# Reshaping a nanobody against a ribonuclease P protein

The starting design is a nanobody that sits across several β-strands of its target, the protein component of ribonuclease P from a Patescibacteria bacterium. All structures and binding effects here are computed, not measured.

Target sequence: MLKKINIIRLKKEFEEIRTRGEIHQSPIFGLVTLDIRSEGESRFGFVISKKISKKAVVRNKIRRLLAESVRVNLKNIKKGYLVLFLVKKEIIGMKFGEVETEVKRMFERMGIKKQEKRLGVEG

Starting nanobody: QVQLVESGGGSVQAGGSLRLSCAASGYTSNIFSIAWFRQAPGKGDERVAVIIPDYDIMNYADSVKGRFTISQDNAKNTVYLQMNSLKPEDTALYYCASTSFDRGGDEYTNWGQGTQVTVSS

Numbering is sequential along each chain, not by an antibody scheme. The nanobody's CDR2 loop lies over a hydrophobic patch formed by target Ile23, Val32, Val47 and Leu86, and hydrogen-bonds to target Arg18 in a helix. Phe32 of CDR1 rests on the same strands, while CDR3 reaches target Lys51 and Lys89.

## 1. Position 101

In CDR3, phenylalanine 101 to leucine is predicted to strengthen binding. The smaller side chain stays against target Lys51, and the backbone hydrogen bond to target Lys89 survives. Only the contact with target Ile52 goes, which does not explain the gain. This mutant becomes the running best.

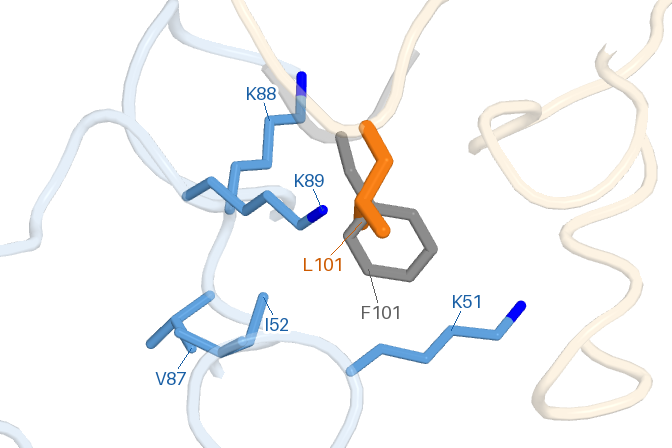
Phenylalanine 101 to leucine near target Lys51, Ile52 and Lys89, with the old side chain gray, the new one orange and target residues blue. In every panel, a dashed line is a polar contact in that particular model; a bond that most other predictions lack is treated as absent in the text.

## 2. Position 32

If phenylalanine 32 becomes valine, predicted binding drops sharply. The ring spans target Gln25, Gly30, Leu86 and Lys88, whereas valine makes no lasting contact. CDR3 picks up contacts with Lys88, but others with target Ile23, Gln25 and Lys51 disappear. Valine is probably too short to cover this surface, and Phe32 stays.

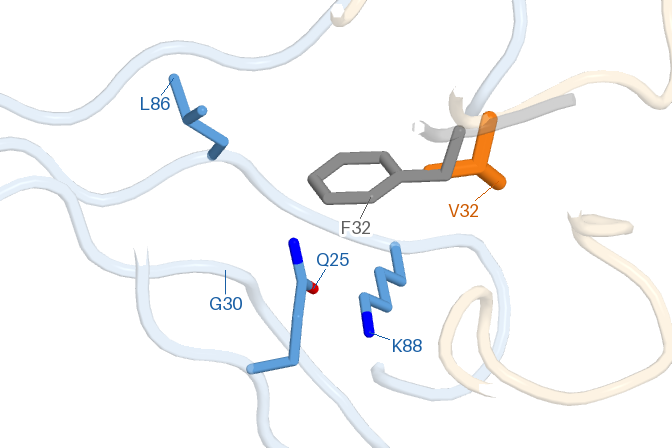
Phenylalanine 32 to valine, with target Gln25, Gly30, Leu86 and Lys88.

## 3. Position 100

The substitution is serine 100 to histidine, and the modelled hold on the target is tighter. Both versions of this CDR3 residue only graze target Lys88, so the contacts offer no reason. His100 joins the running best.

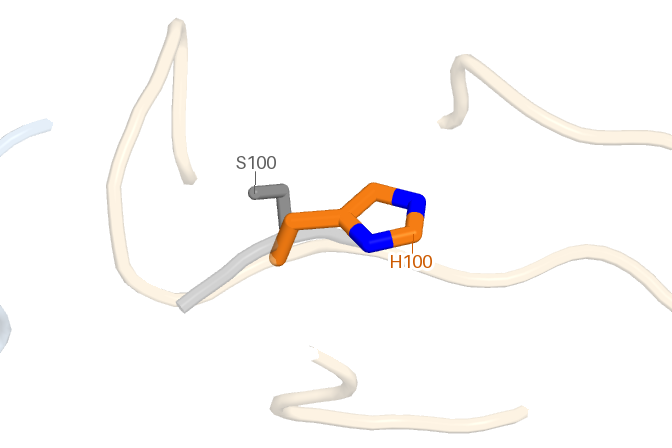
Serine 100 to histidine, with no target residue close enough to draw.

## 4. Position 56

With aspartate 56 changed to leucine, the nanobody is expected to engage the target far more weakly. In CDR2, Asp56 holds target Arg18 through a salt bridge and a backbone hydrogen bond. Leucine merely brushes it. Losing the negative partner for that arginine is the likely cost, and the aspartate is kept.

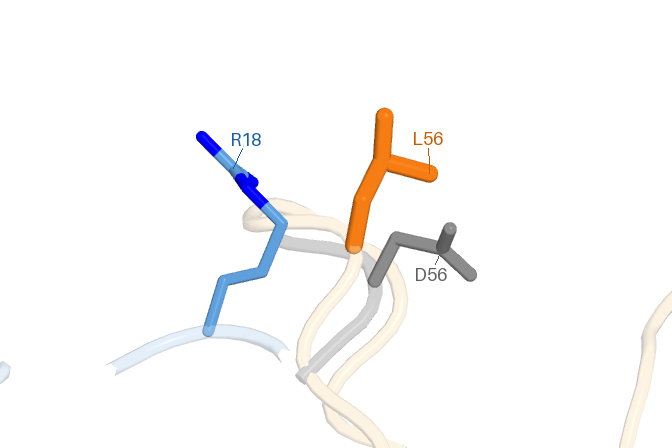
Aspartate 56 to leucine, beside target Arg18.

## 5. Positions 32, 55, 56 and 105

Across all three loops, phenylalanine 32 to leucine, tyrosine 55 to arginine, aspartate 56 to asparagine and glycine 105 to threonine greatly weaken predicted binding. No reliable pose emerges. The running best, which stands, has Phe32 on the strands, Tyr55 against target Val47 and Leu86, Asp56 paired with target Arg18, and Gly105 bonded to target Lys88. With all four altered, none can be singled out.

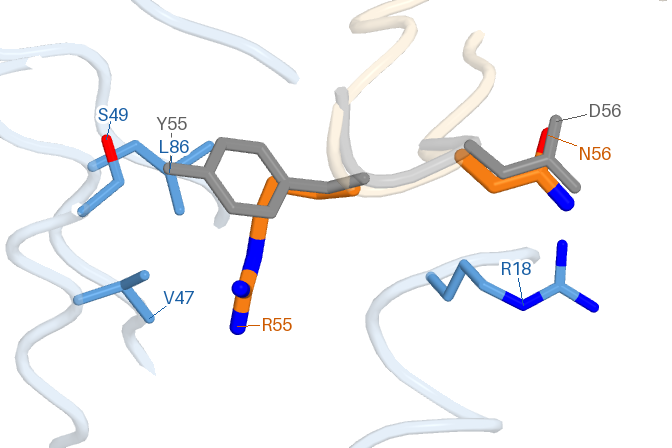
Tyrosine 55 to arginine and aspartate 56 to asparagine, overlaid on the earlier pose with target Arg18, Val47, Ser49 and Leu86.

## 6. Position 29

If serine 29 in CDR1 becomes lysine, computed binding goes down. The backbone hydrogen bond to target Lys51 persists, so no lost contact accounts for it. A positive charge near that lysine may be unwelcome. Ser29 stays.

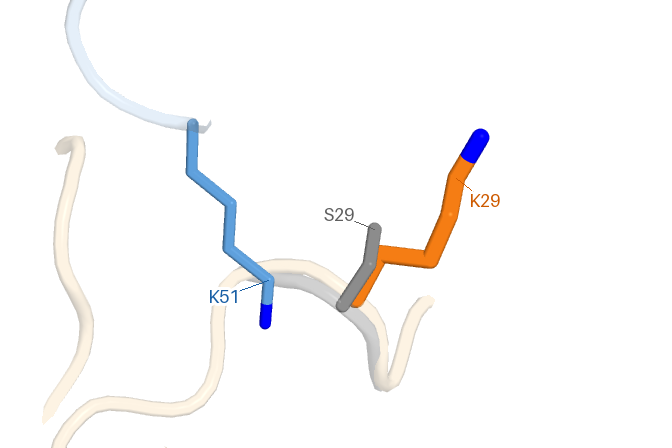
Serine 29 to lysine, beside target Lys51.

## 7. Position 52

Here the substitution is the binder's isoleucine 52 to valine, and the predicted grip tightens. One carbon smaller, this CDR2 residue keeps target Ile23 but lets go of Leu86. Binder Phe32 trades target Lys88 for Ile23 and His24, and His100 gains a backbone hydrogen bond to target Gln25, while binder Ser29 and Ser33 each lose a hydrogen bond. The trim may let the loops settle better on the strands. Val52 is carried forward.

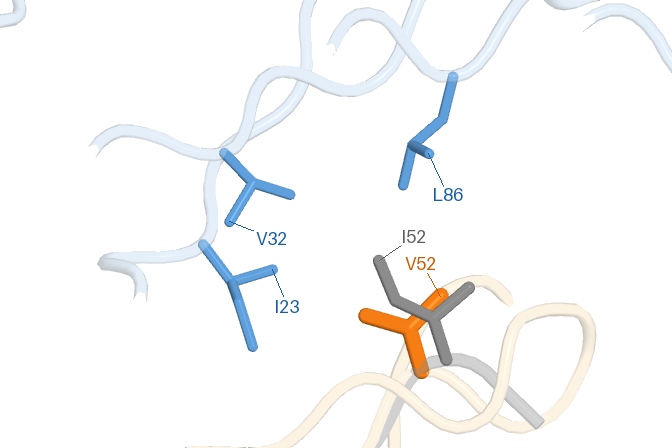
Isoleucine 52 to valine, with target Ile23, Val32 and Leu86.

## 8. Position 53

When the nanobody takes on proline 53 to isoleucine, its engagement is predicted to suffer. Neither residue contacts the target consistently, so the effect is presumably indirect, through the shape of CDR2. Binder Tyr55 gains hydrogen bonds to target Arg18 and Ser49, while Phe32 leaves target His24 and Leu86 for Lys88. The running best is unchanged.

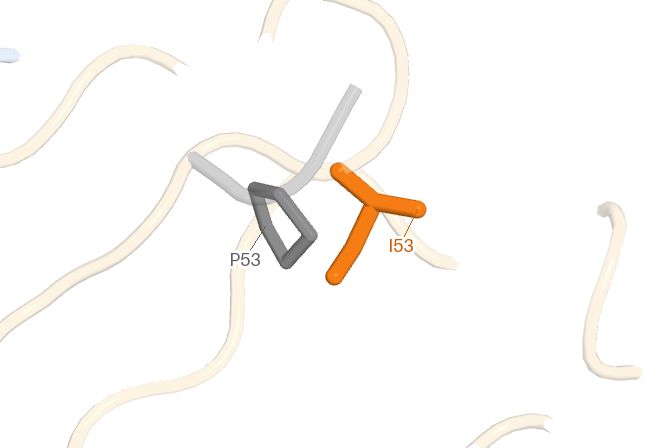
Proline 53 to isoleucine, with no target residue within drawing range.

## 9. Positions 53, 54, 101 and 102

In CDR2 and CDR3, proline 53 to isoleucine, aspartate 54 to glycine, leucine 101 to glutamate and aspartate 102 to serine together strengthen predicted binding. Glu101 retains leucine's packing and backbone hydrogen bond with target Lys88. Its charge may suit that lysine, although it also lies near the like-charged target Glu90. Gly54 gives up a salt bridge to target Lys51, Ser102 skims target Pro27 and Glu90, and Ile53 makes no lasting contact. Elsewhere, binder Asp56 now leans against target Arg18, and Phe32 exchanges target His24 for Lys88.

Ile53 was unfavorable alone, so either its new neighbors accommodate it or the other substitutions outweigh it. No single one can take the credit, and all four enter the running best.

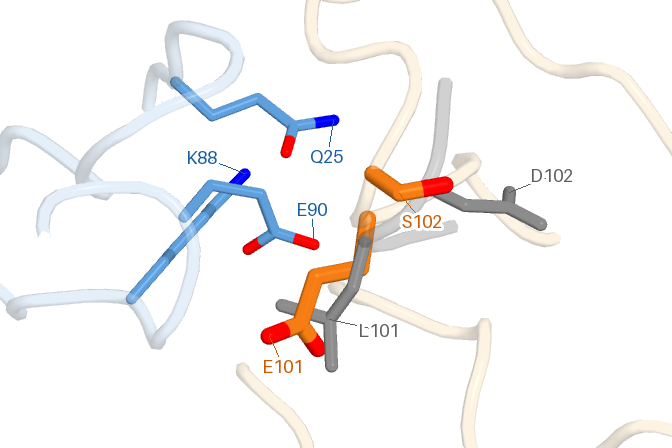
Leucine 101 to glutamate and aspartate 102 to serine, with target Gln25, Lys88 and Glu90.

## 10. Positions 32, 55, 58 and 106

If phenylalanine 32 and tyrosine 55 both become leucine, along with methionine 58 to tryptophan and aspartate 106 to leucine, predicted binding falls steeply. The mutant has no dependable pose. It removes two aromatic rings from the strands and enlarges Met58, which bonds to the backbone of target Arg18 and touches Thr19. It also removes the Asp106 side chain, which holds target His24 and forms a salt bridge with target Arg109. Any of these could matter, and none is kept.

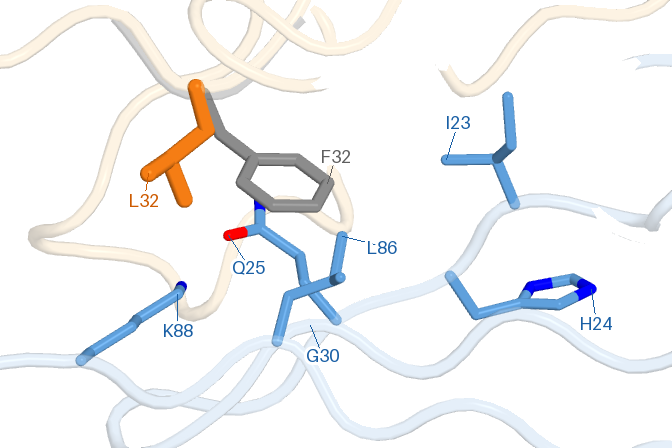
Phenylalanine 32 to leucine, overlaid on the earlier pose with target Ile23, Gln25, Gly30 and Lys88.

## 11. Position 55

The substitution is tyrosine 55 to arginine, this time alone, and the computed hold is much looser. Tyrosine lies against target Val47 and Leu86, whereas the arginine mutant cannot be placed with confidence. A flexible, charged side chain is probably a poor match for this hydrophobic patch, and may have been enough to undo mutant 5. Tyr55 remains.

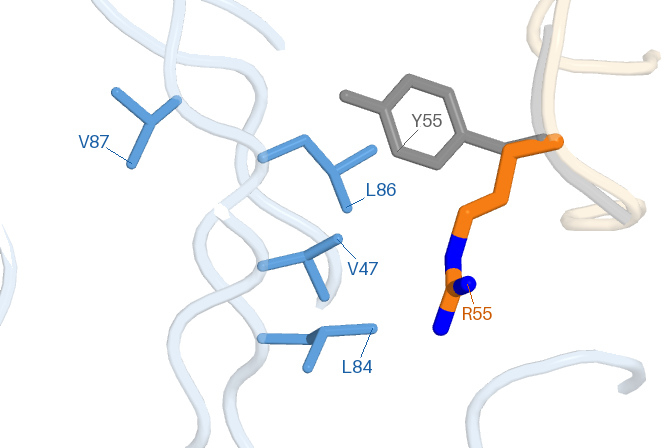
Tyrosine 55 to arginine, overlaid on the earlier pose with target Val47, Leu84, Leu86 and Val87.

## 12. Positions 55, 58, 101 and 106

Given tyrosine 55 to phenylalanine, methionine 58 to lysine, glutamate 101 to phenylalanine and aspartate 106 to glycine, engagement is expected to be badly impaired. Phe55 still covers target Val47 and Leu86. Lys58, however, loses the backbone bond to target Arg18, and Gly106 abandons target His24 and Arg109. Phe101 touches target Lys51 and Lys88 but lacks the hydrogen bond to the latter. The lost polar contacts are plausible causes, though not separable. The mutant is set aside.

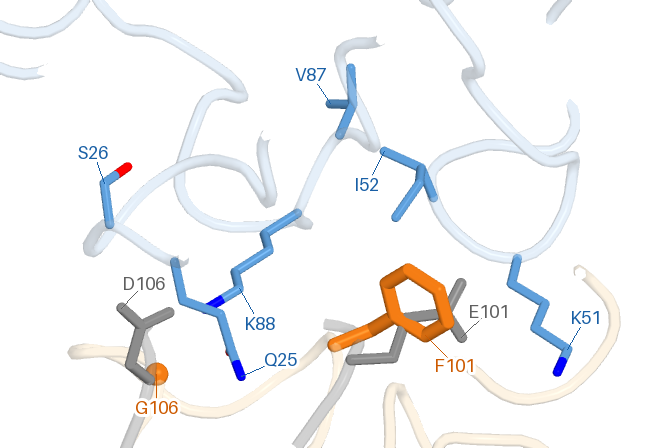
Glutamate 101 to phenylalanine and aspartate 106 to glycine, with the old binder overlaid on the new pose near target Gln25, Lys51 and Lys88.

## 13. Positions 55, 56, 57 and 104

In CDR2 and CDR3, tyrosine 55 to tryptophan, aspartate 56 to glycine, isoleucine 57 to phenylalanine and glycine 104 to arginine markedly weaken modelled binding. Trp55 keeps the hydrophobic contacts and adds a backbone bond to target Arg18. Phe57 reaches target Ile17 and Leu84 but leaves Ile23. Arg104 forms a salt bridge with target Glu102 while approaching the positive target Arg105. Gly56 loses its hold on Arg18, which echoes mutant 4 and makes it a suspect. None is adopted.

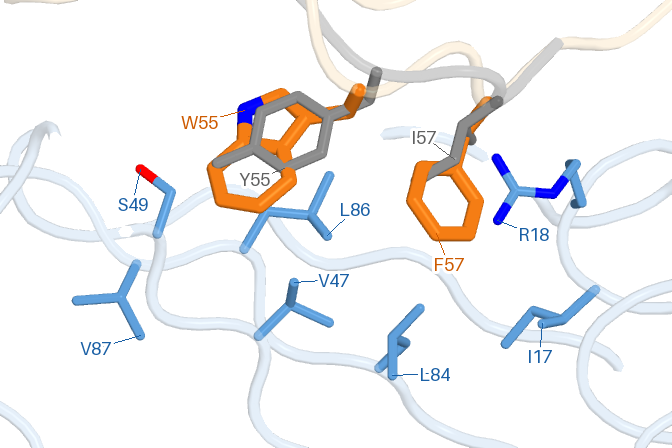
Isoleucine 57 to phenylalanine and tyrosine 55 to tryptophan, with target Ile17, Arg18, Val47, Leu84 and Leu86.

## 14. Position 50

If valine 50 in CDR2 becomes threonine, predicted binding stays about flat. Threonine rests against target Ile23, which valine only grazes. The two are similar in shape, and the hydroxyl appears to be tolerated. The running best keeps Val50.

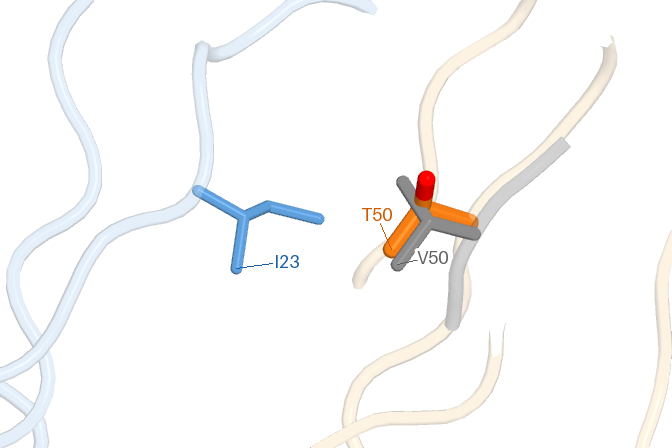
Valine 50 to threonine, beside target Ile23.

## 15. Positions 32, 52, 104 and 105

The substitutions are phenylalanine 32 to leucine, valine 52 to leucine, glycine 104 to aspartate and glycine 105 to threonine, and the predicted hold is far looser. No trustworthy pose results. In the running best, Val52 touches target Ile23 and Leu86, and both glycines lie by target Gln25, with Gly105 bonded to it. Larger residues could crowd these spots, and the Phe32 ring is gone again, but the cause is unresolved. The mutant is dropped.

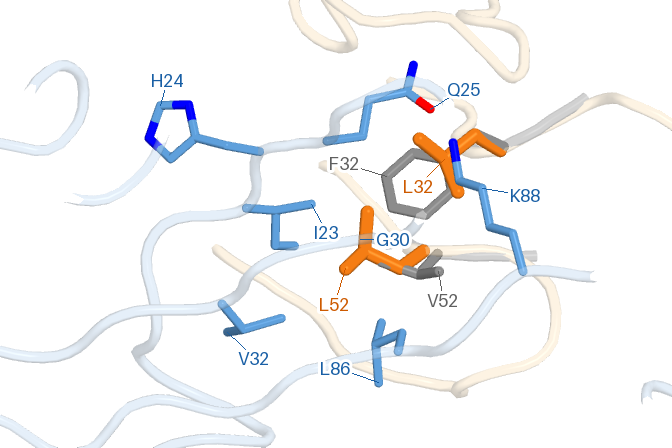
Phenylalanine 32 to leucine and valine 52 to leucine, overlaid on the earlier pose with target Ile23, Gln25, Val32 and Leu86.

## What this target wants

The best design is mutant 9, which carries Val52, Ile53, Gly54, His100, Glu101 and Ser102. It has a confidently modelled interface and is predicted to bind far better than the starting nanobody.

Final nanobody: QVQLVESGGGSVQAGGSLRLSCAASGYTSNIFSIAWFRQAPGKGDERVAVIVIGYDIMNYADSVKGRFTISQDNAKNTVYLQMNSLKPEDTALYYCASTHESRGGDEYTNWGQGTQVTVSS

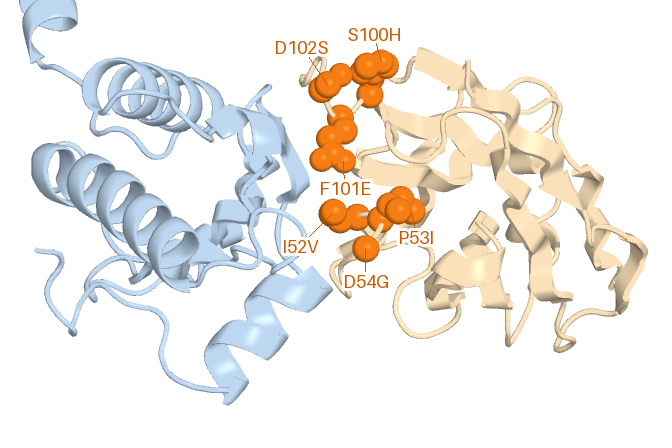
The final complex, with the target pale blue, the binder pale orange and side chains that differ from the start as orange spheres.

The predictions favor aromatic and hydrophobic cover for the target's strands. Binder Phe32 spans target Ile23, Gln25, Gly30 and Lys88, and Tyr55 lies over target Val47 and Leu86. Binder Val52 and Ile57 share target Ile23 and Leu86, with valine preferred to isoleucine at 52.

Around that patch, they favor acidic partners for the target's basic residues, most clearly binder Asp56 for Arg18. Binder Asp106 at Arg109 and Glu101 at Lys88 fit the pattern, though neither was tested alone. Hydrogen bonds involving the backbone complete the interface, from binder Met58 and Asn59 to target Arg18 and Gly21, and from binder His100 and Gly105 to target Gln25.

The predictions argue against shrinking the binder's Phe32, removing the charge at 56, or placing a positive side chain at 55 or 29.